# Mutations in a minibinder against elongation factor 1-beta

The target was elongation factor 1-beta from a Micrarchaeota archaeon.

Target sequence: MAEEYNVMANLKIYVEDPSAMDNVKTEIEKLVKVQNFSEIDVGFGIKALRATVLMMDSEGGMDELEMKIRELSKVSQVEVEEVSRV

Starting binder sequence: MSERRRRRRERQRRELRRYMREVERILGDKELLREFAELFTEAEQVVFLRFFLKQYRKAPSPEEKERLKEEFKEELRKQIEERRKARRAAQ

Computed backbone of the complex, before any changes:
């Protein structure tokens, strides 16, 4: 059976150490279904990771996901840019 | 959930105030930082100020510290102008 989702969200994840980018992506994929990643140069020599994620809102919600991502090694901040419901 | 979220926001705001005070002291440009605070999200403010302070503190010489200061101010001015243009276009 295909996975069911009722929320799609765009997250911006700030990674202070560029060498950690691949590990951050892998860790996020363990937490949530990822539709797409892209890397953004946000200036100041800093890269951000934009992730489009798919989830059920009954899984502790966006707040819990944000907290878990923010707690990953080398992640300094997380922003929710857009949230859409099915 | 609301108590945990409230405590996290409080920590973030305290951290941001500390960074802002220190960077203001280093840059000597209160107006630039006011514009920065107006146009950047709190997350962006924390990330960019922390990154600058980390590089500034690690710089091995006064010459390197001055260079980092001027580069940060120049980048702030560029992004402030870009965001002002984008904000006007969206209105």
């Amino acid at each position: 059976m295909a996975e069911e989702y009722n929320v799609m969200a765009n997250l911006k994840i700030y990674v202070e150490d560029p060498s950690a980018m691949d590990n951050v992506k892998t860790e996020i994929e363990k937490l949530v279904k990822v539709q797409n990643f892209s890397e953004i140069d946000v200036g100041f020599g800093i890269k951000a990771l934009r992730a489009t994620v798919l989830m059920m809102d009954s899984e502790g919600g966006m707040d819990e996901l944000e907290m878990k991502i923010r707690e990953l090694s080398k992640v300094s901040q997380v922003e929710v840019e857009e949230v859409s419901r099915v | 959930m609301s108590e945990r979220r409230r405590r996290r926001r409080e920590r973030q705001r305290r951290e941001l105030r500390r960074y802002m005070r220190e960077v203001e002291r280093i840059l000597g440009d209160k107006e630039l930082l006011r514009e920065f605070a107006e146009l950047f999200t709190e997350a962006e403010q924390v990330v960019f100020l922390r990154f600058f302070l980390k590089q500034y503190r690690k710089a091995p010489s006064p010459e390197e510290k001055e260079r980092l200061k001027e580069e940060f101010k120049e980048e702030l001015r560029k992004q402030i102008e870009e965001r002002r243009k984008a904000r006007r276009a969206a209105q």

All structures and effects on binding were computational predictions, not measurements.

## L76→I

With L76→I in the starting design, the first template, binding was predicted to be comparable. Both leucine and isoleucine on binder helix 4 lay against target F44, suggesting that either hydrophobic shape suited the ring. The mutation was not kept.

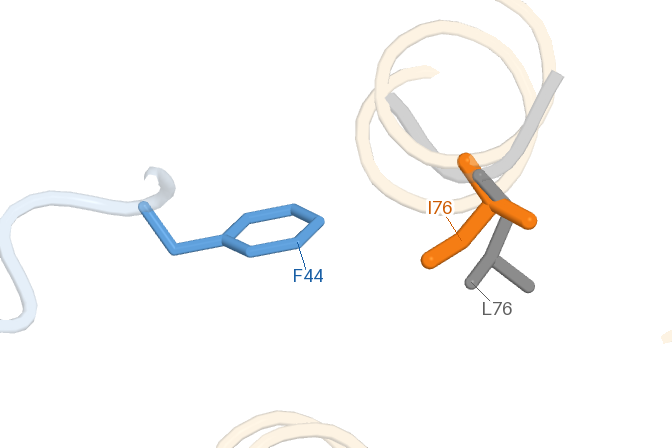
L76→I beside target F44, with the old side chain in gray, the new one in orange and the target in blue. Only one of the repeated predictions is pictured each time, with dashes for its possible hydrogen bonds; the text goes by what most predictions agree on, which may be fewer bonds.

## V47→E and F51→H

After V47→E and F51→H in helix 3, the complex was expected to form about as readily. E47 kept valine's contacts with target Y14 and Q77 but exchanged I46 for a hydrogen bond to S76. H51 touched target I46, as phenylalanine had, while adding contact with G45 and a hydrogen bond to the F44 backbone. Both mutations may have been neutral, or their effects may have cancelled. The template was unchanged.

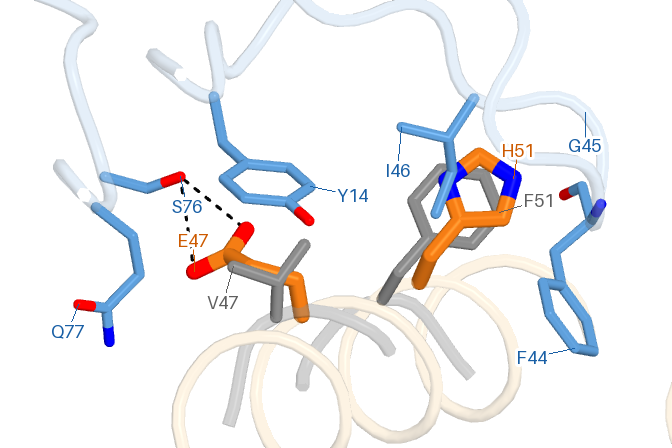
V47→E and F51→H with target Y14, F44, G45, I46, S76 and Q77.

## R4→K

The R4→K variant's modelled grip was no tighter or looser than before. Arginine and lysine, both long and positively charged, each reached from helix 1 to rest on target M67. The template retained R4.

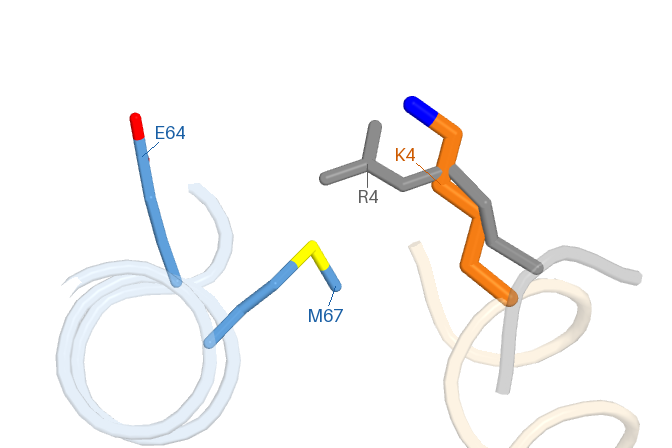
R4→K near target E64 and M67.

## F36→M

Upon F36→M, the complex was predicted to form more readily. Neither residue at this helix 2 position made a consistent contact with the target, so the contacts did not explain the gain. The more flexible methionine may have acted through the binder's own packing. This variant became the template.

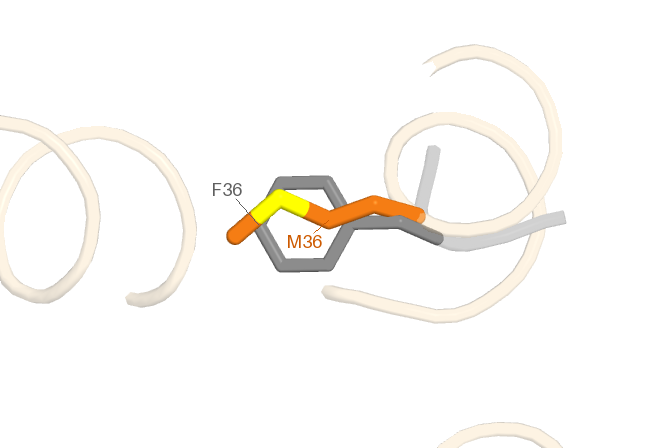
F36→M, with no target residue close enough to be drawn.

## R8→F

With R8→F in helix 1, computed binding was much like the template's. Binder R8 had lain against target R70, placing two positive charges together. Phenylalanine preserved the contact without the charge, but binder R4 lost its contact with target M67, possibly offsetting any benefit. The variant was not adopted.

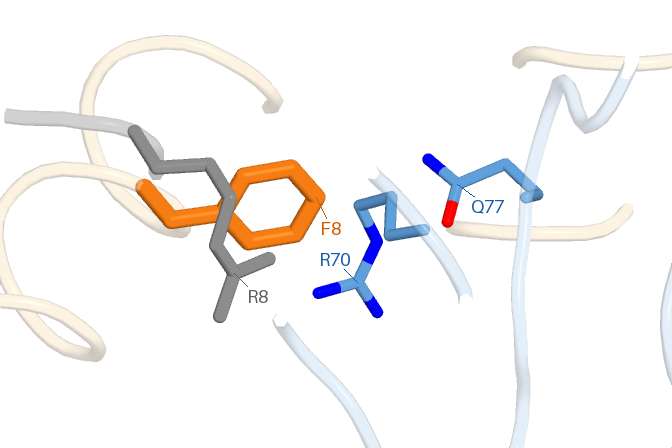
R8→F with target R70 and Q77.

## Q12→D and E75→V

When the binder underwent Q12→D and E75→V, its complex was expected to form less readily. On helix 1, glutamine's hydrogen bond to target Q77 gave way to a salt bridge between aspartate and target R70. On helix 4, valine touched target F44 as glutamate had, but binder F48, L76 and Q79 all lost contact with that ring. New contacts from helix 3 to target Y14, G45 and I46 apparently did not compensate. Neither mutation could be blamed alone, and both were discarded.

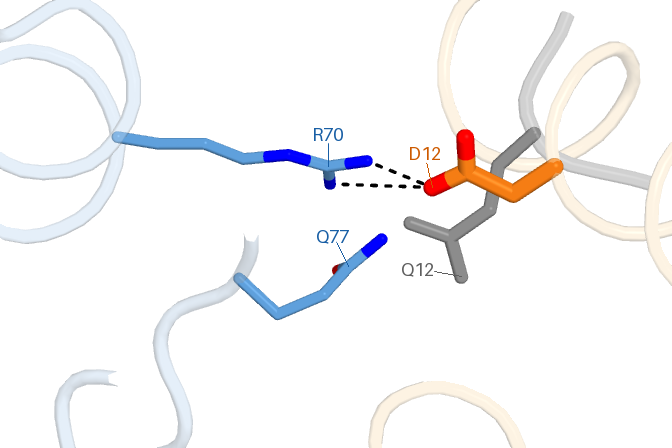
Q12→D with target R70 and Q77.

## R8→F and F51→H

The variant combining R8→F and F51→H had a tighter predicted grip than the template. F8 again met target R70 without a like charge. H51 maintained the contact with target I46 and added a hydrogen bond to the target F44 backbone, which a phenylalanine side chain cannot make. Since R8→F alone had made little difference on this template, the gain probably came from histidine or from the combination. Both mutations joined F36→M in the template.

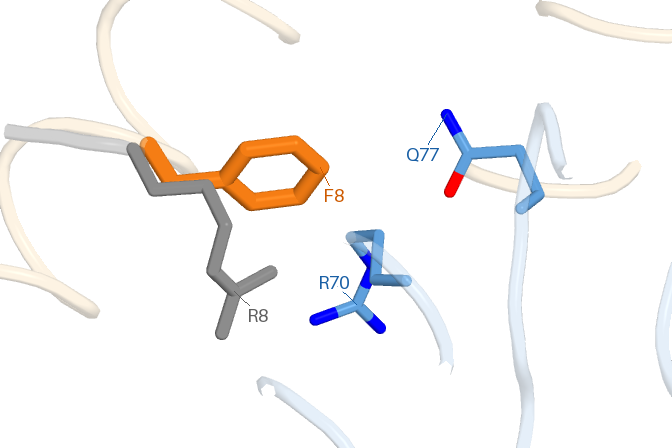
R8→F beside target R70 and Q77.

## R4→Y and V47→R

Upon R4→Y and V47→R, the modelled complex formed far less readily. Binder R4 had formed a salt bridge with target E71 in this template, whereas tyrosine lay against target M67 and hydrogen-bonded to R70. R47 kept valine's contacts with target Y14 and Q77, adding a hydrogen bond to Q77 and a salt bridge to E79. However, the binder shifted on the target, and its Q12 and T41 lost their hydrogen bonds to target Q77 and E79, respectively. The long arginine may have displaced them, although its effect was not separated from tyrosine's. Neither mutation was kept.

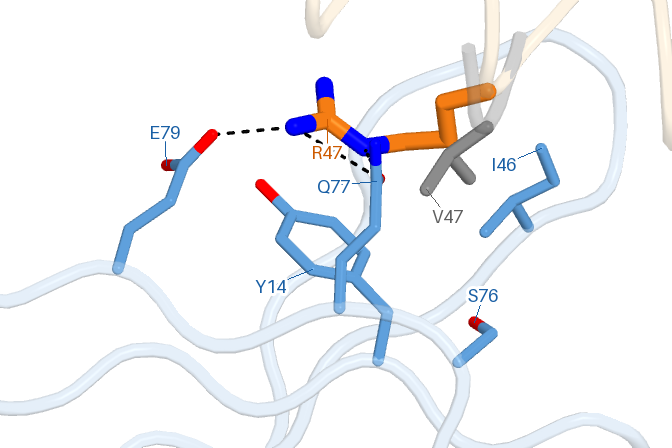
V47→R among target Y14, I46, S76, Q77 and E79.

## Q79→R

With Q79→R in helix 4, binding was predicted to be poorer. Arginine stayed against target F44 but lacked glutamine's hydrogen bond to the target V42 backbone, while binder E75 gained one to the F44 backbone. A longer, charged side chain may have been a poor match for this largely nonpolar stretch. Q79 remained in the template.

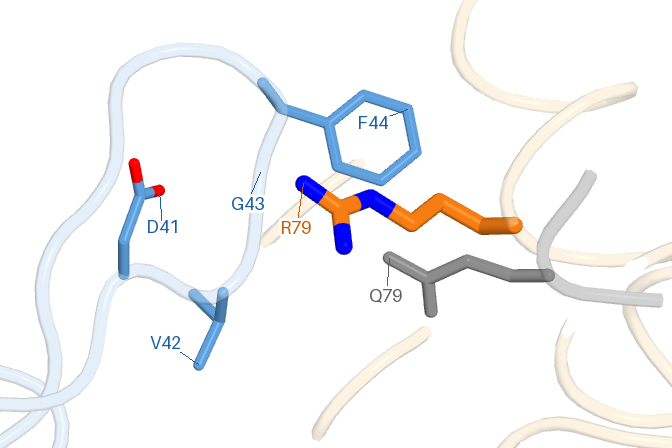
Q79→R alongside target D41, V42, G43 and F44.

## F48→V and Q79→L

After F48→V and Q79→L, the complex was expected to form about as readily. On helix 3, F48 had spanned target V42, F44 and I46, whereas the smaller valine reached only F44. L79 still touched target F44, but the hydrogen bonds from binder positions 79 and 51 to the target backbone were lost. Binder V47 gained contact with target I46 and binder E75 bonded to the F44 backbone, perhaps compensating. Neither lost bond therefore appeared indispensable in this setting. The template was unchanged.

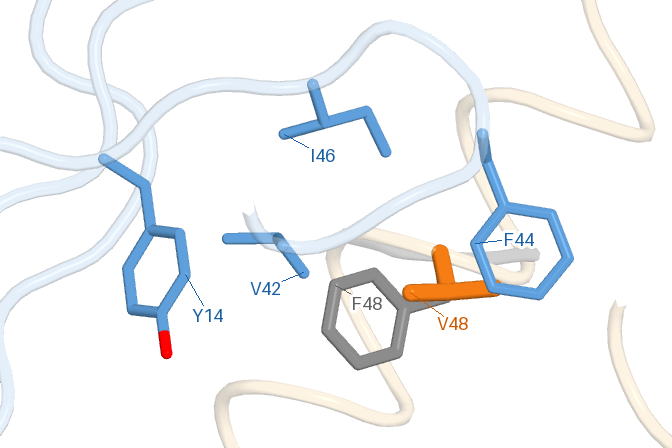
F48→V with target Y14, V42, F44 and I46.

## T41→S

The T41→S variant's computed grip was about the same as before. In this binder loop, serine preserved the hydrogen bond to target E79 but not threonine's packing against it. The hydroxyl thus seemed sufficient without the methyl group. The template retained T41.

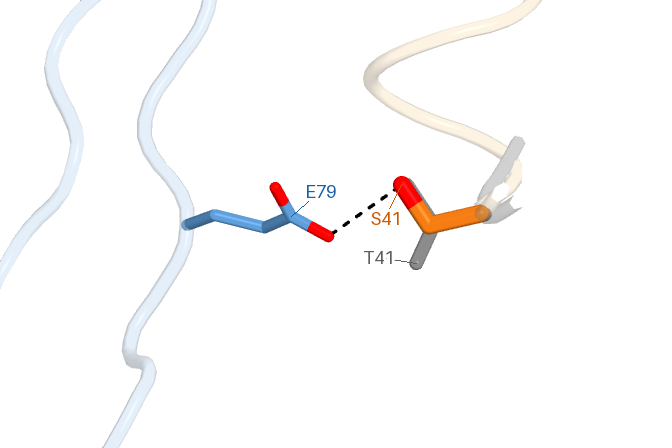
T41→S beside target E79.

## H51→L

Upon H51→L, the complex was predicted to form less readily. Leucine still met target I46 but could not hydrogen-bond to the F44 backbone. Together with the earlier replacement of phenylalanine, this suggested that a polar ring served this helix 3 position better than hydrophobic contact alone. H51 was retained.

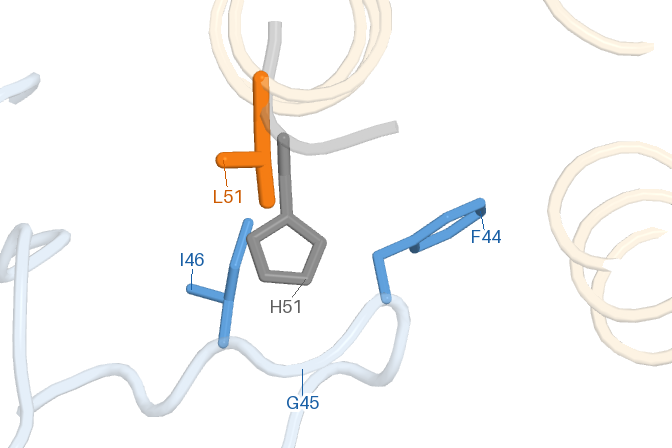
H51→L with target F44, G45 and I46.

## R18→E

With R18→E, modelled binding was comparable to the template's. Neither side chain at this helix 1 position engaged the target consistently, which probably explained why reversing the charge mattered little. The mutation was not carried forward.

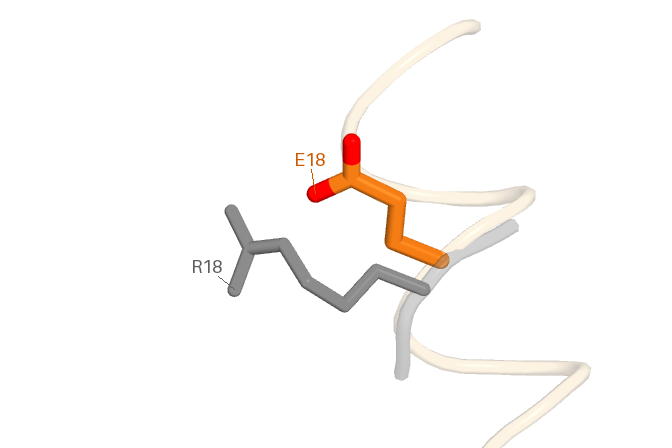
R18→E, with no target residue near enough to be shown.

## T41→H

When the binder underwent T41→H, its complex was expected to form less readily. Like threonine, histidine touched target E79 and hydrogen-bonded to it, but nearby binder A43 lost its contact with that glutamate. Given that serine had been tolerated, the ring may have been too bulky for this loop position. T41 stayed in the template.

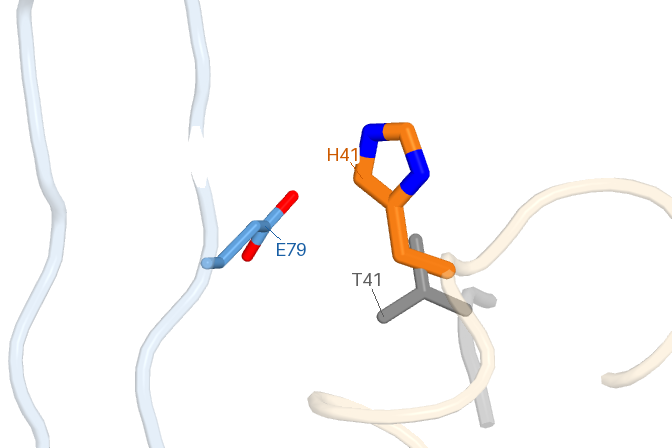
T41→H beside target E79.

## Q12→T

The Q12→T variant's predicted grip was tighter than before. Threonine preserved the hydrogen bond to target Q77, and binder R5, also on helix 1, gained contact with target M67. Making the same bond with a shorter, less flexible side chain may have seated the helix more favorably. This variant became the template.

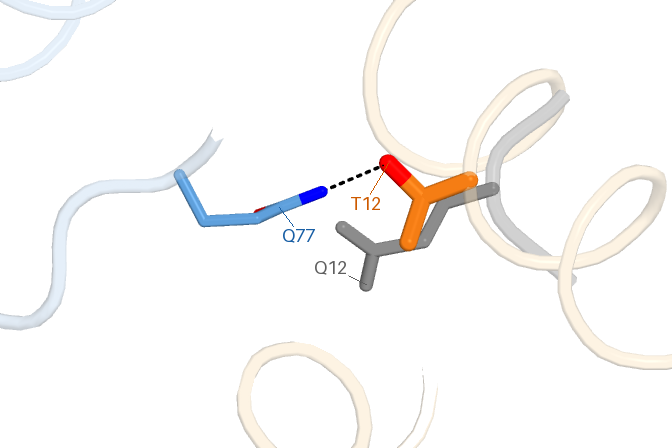
Q12→T beside target Q77.

## T12→V and E75→D

Upon T12→V and E75→D, the modelled complex formed less readily. Valine, shaped like threonine but without its hydroxyl, lost the hydrogen bond and only grazed target Q77. Binder R5 also lost a salt bridge to target E66. D75 remained against target F44, as glutamate had. The contacts pointed toward position 12 as the cause, but the mutations were not tested separately. Neither was kept.

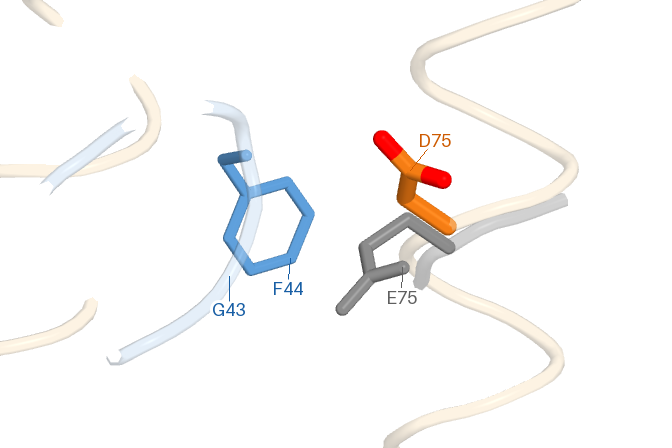
E75→D near target G43 and F44.

## The final design and the target's preferences

The best design carried R8→F, Q12→T, F36→M and F51→H. It was predicted to bind far better than the starting design, and its interface was modelled with confidence.

Final binder sequence: MSERRRRFRERTRRELRRYMREVERILGDKELLREMAELFTEAEQVVFLRHFLKQYRKAPSPEEKERLKEEFKEELRKQIEERRKARRAAQ

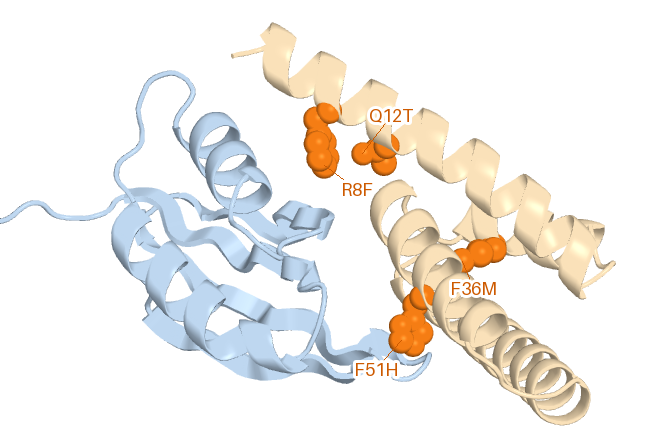
The final complex, with the target in pale blue, the binder in pale orange and side chains that differ from the start as orange spheres.

Along helix 1, the predictions favored a design with positive residues facing the target's acidic helix surface: binder R4 paired with target E71, and R5 with D63 and E66. Binder F8 offered an uncharged ring to target M67 and R70, although it brought no gain alone. Position 12 did best with threonine, a short, neutral hydrogen-bond partner for target Q77.

Around target V42, F44 and I46, the predictions favored hydrophobic packing combined with hydrogen bonds to the backbone. Binder F48, F72, E75, L76 and Q79 surrounded target F44, while binder H51 and Q79 supplied those bonds. The packing tolerated L76→I, and F48→V together with Q79→L. Small side chains appeared to suit the target's strands, with binder V47 on Y14 and Q77, A43 on Q77 and E79, and threonine or serine at position 41 bonding to E79. Away from the interface, methionine was preferred to phenylalanine at binder position 36.

The predictions disfavored histidine at binder position 41, leucine at 51 and arginine at 79. They also disfavored the paired mutations at 12 and 75 and, most strongly, R4→Y with V47→R, all of which removed the hydrogen bond from position 12 to target Q77. New salt bridges did not improve predicted binding when established contacts were lost alongside them.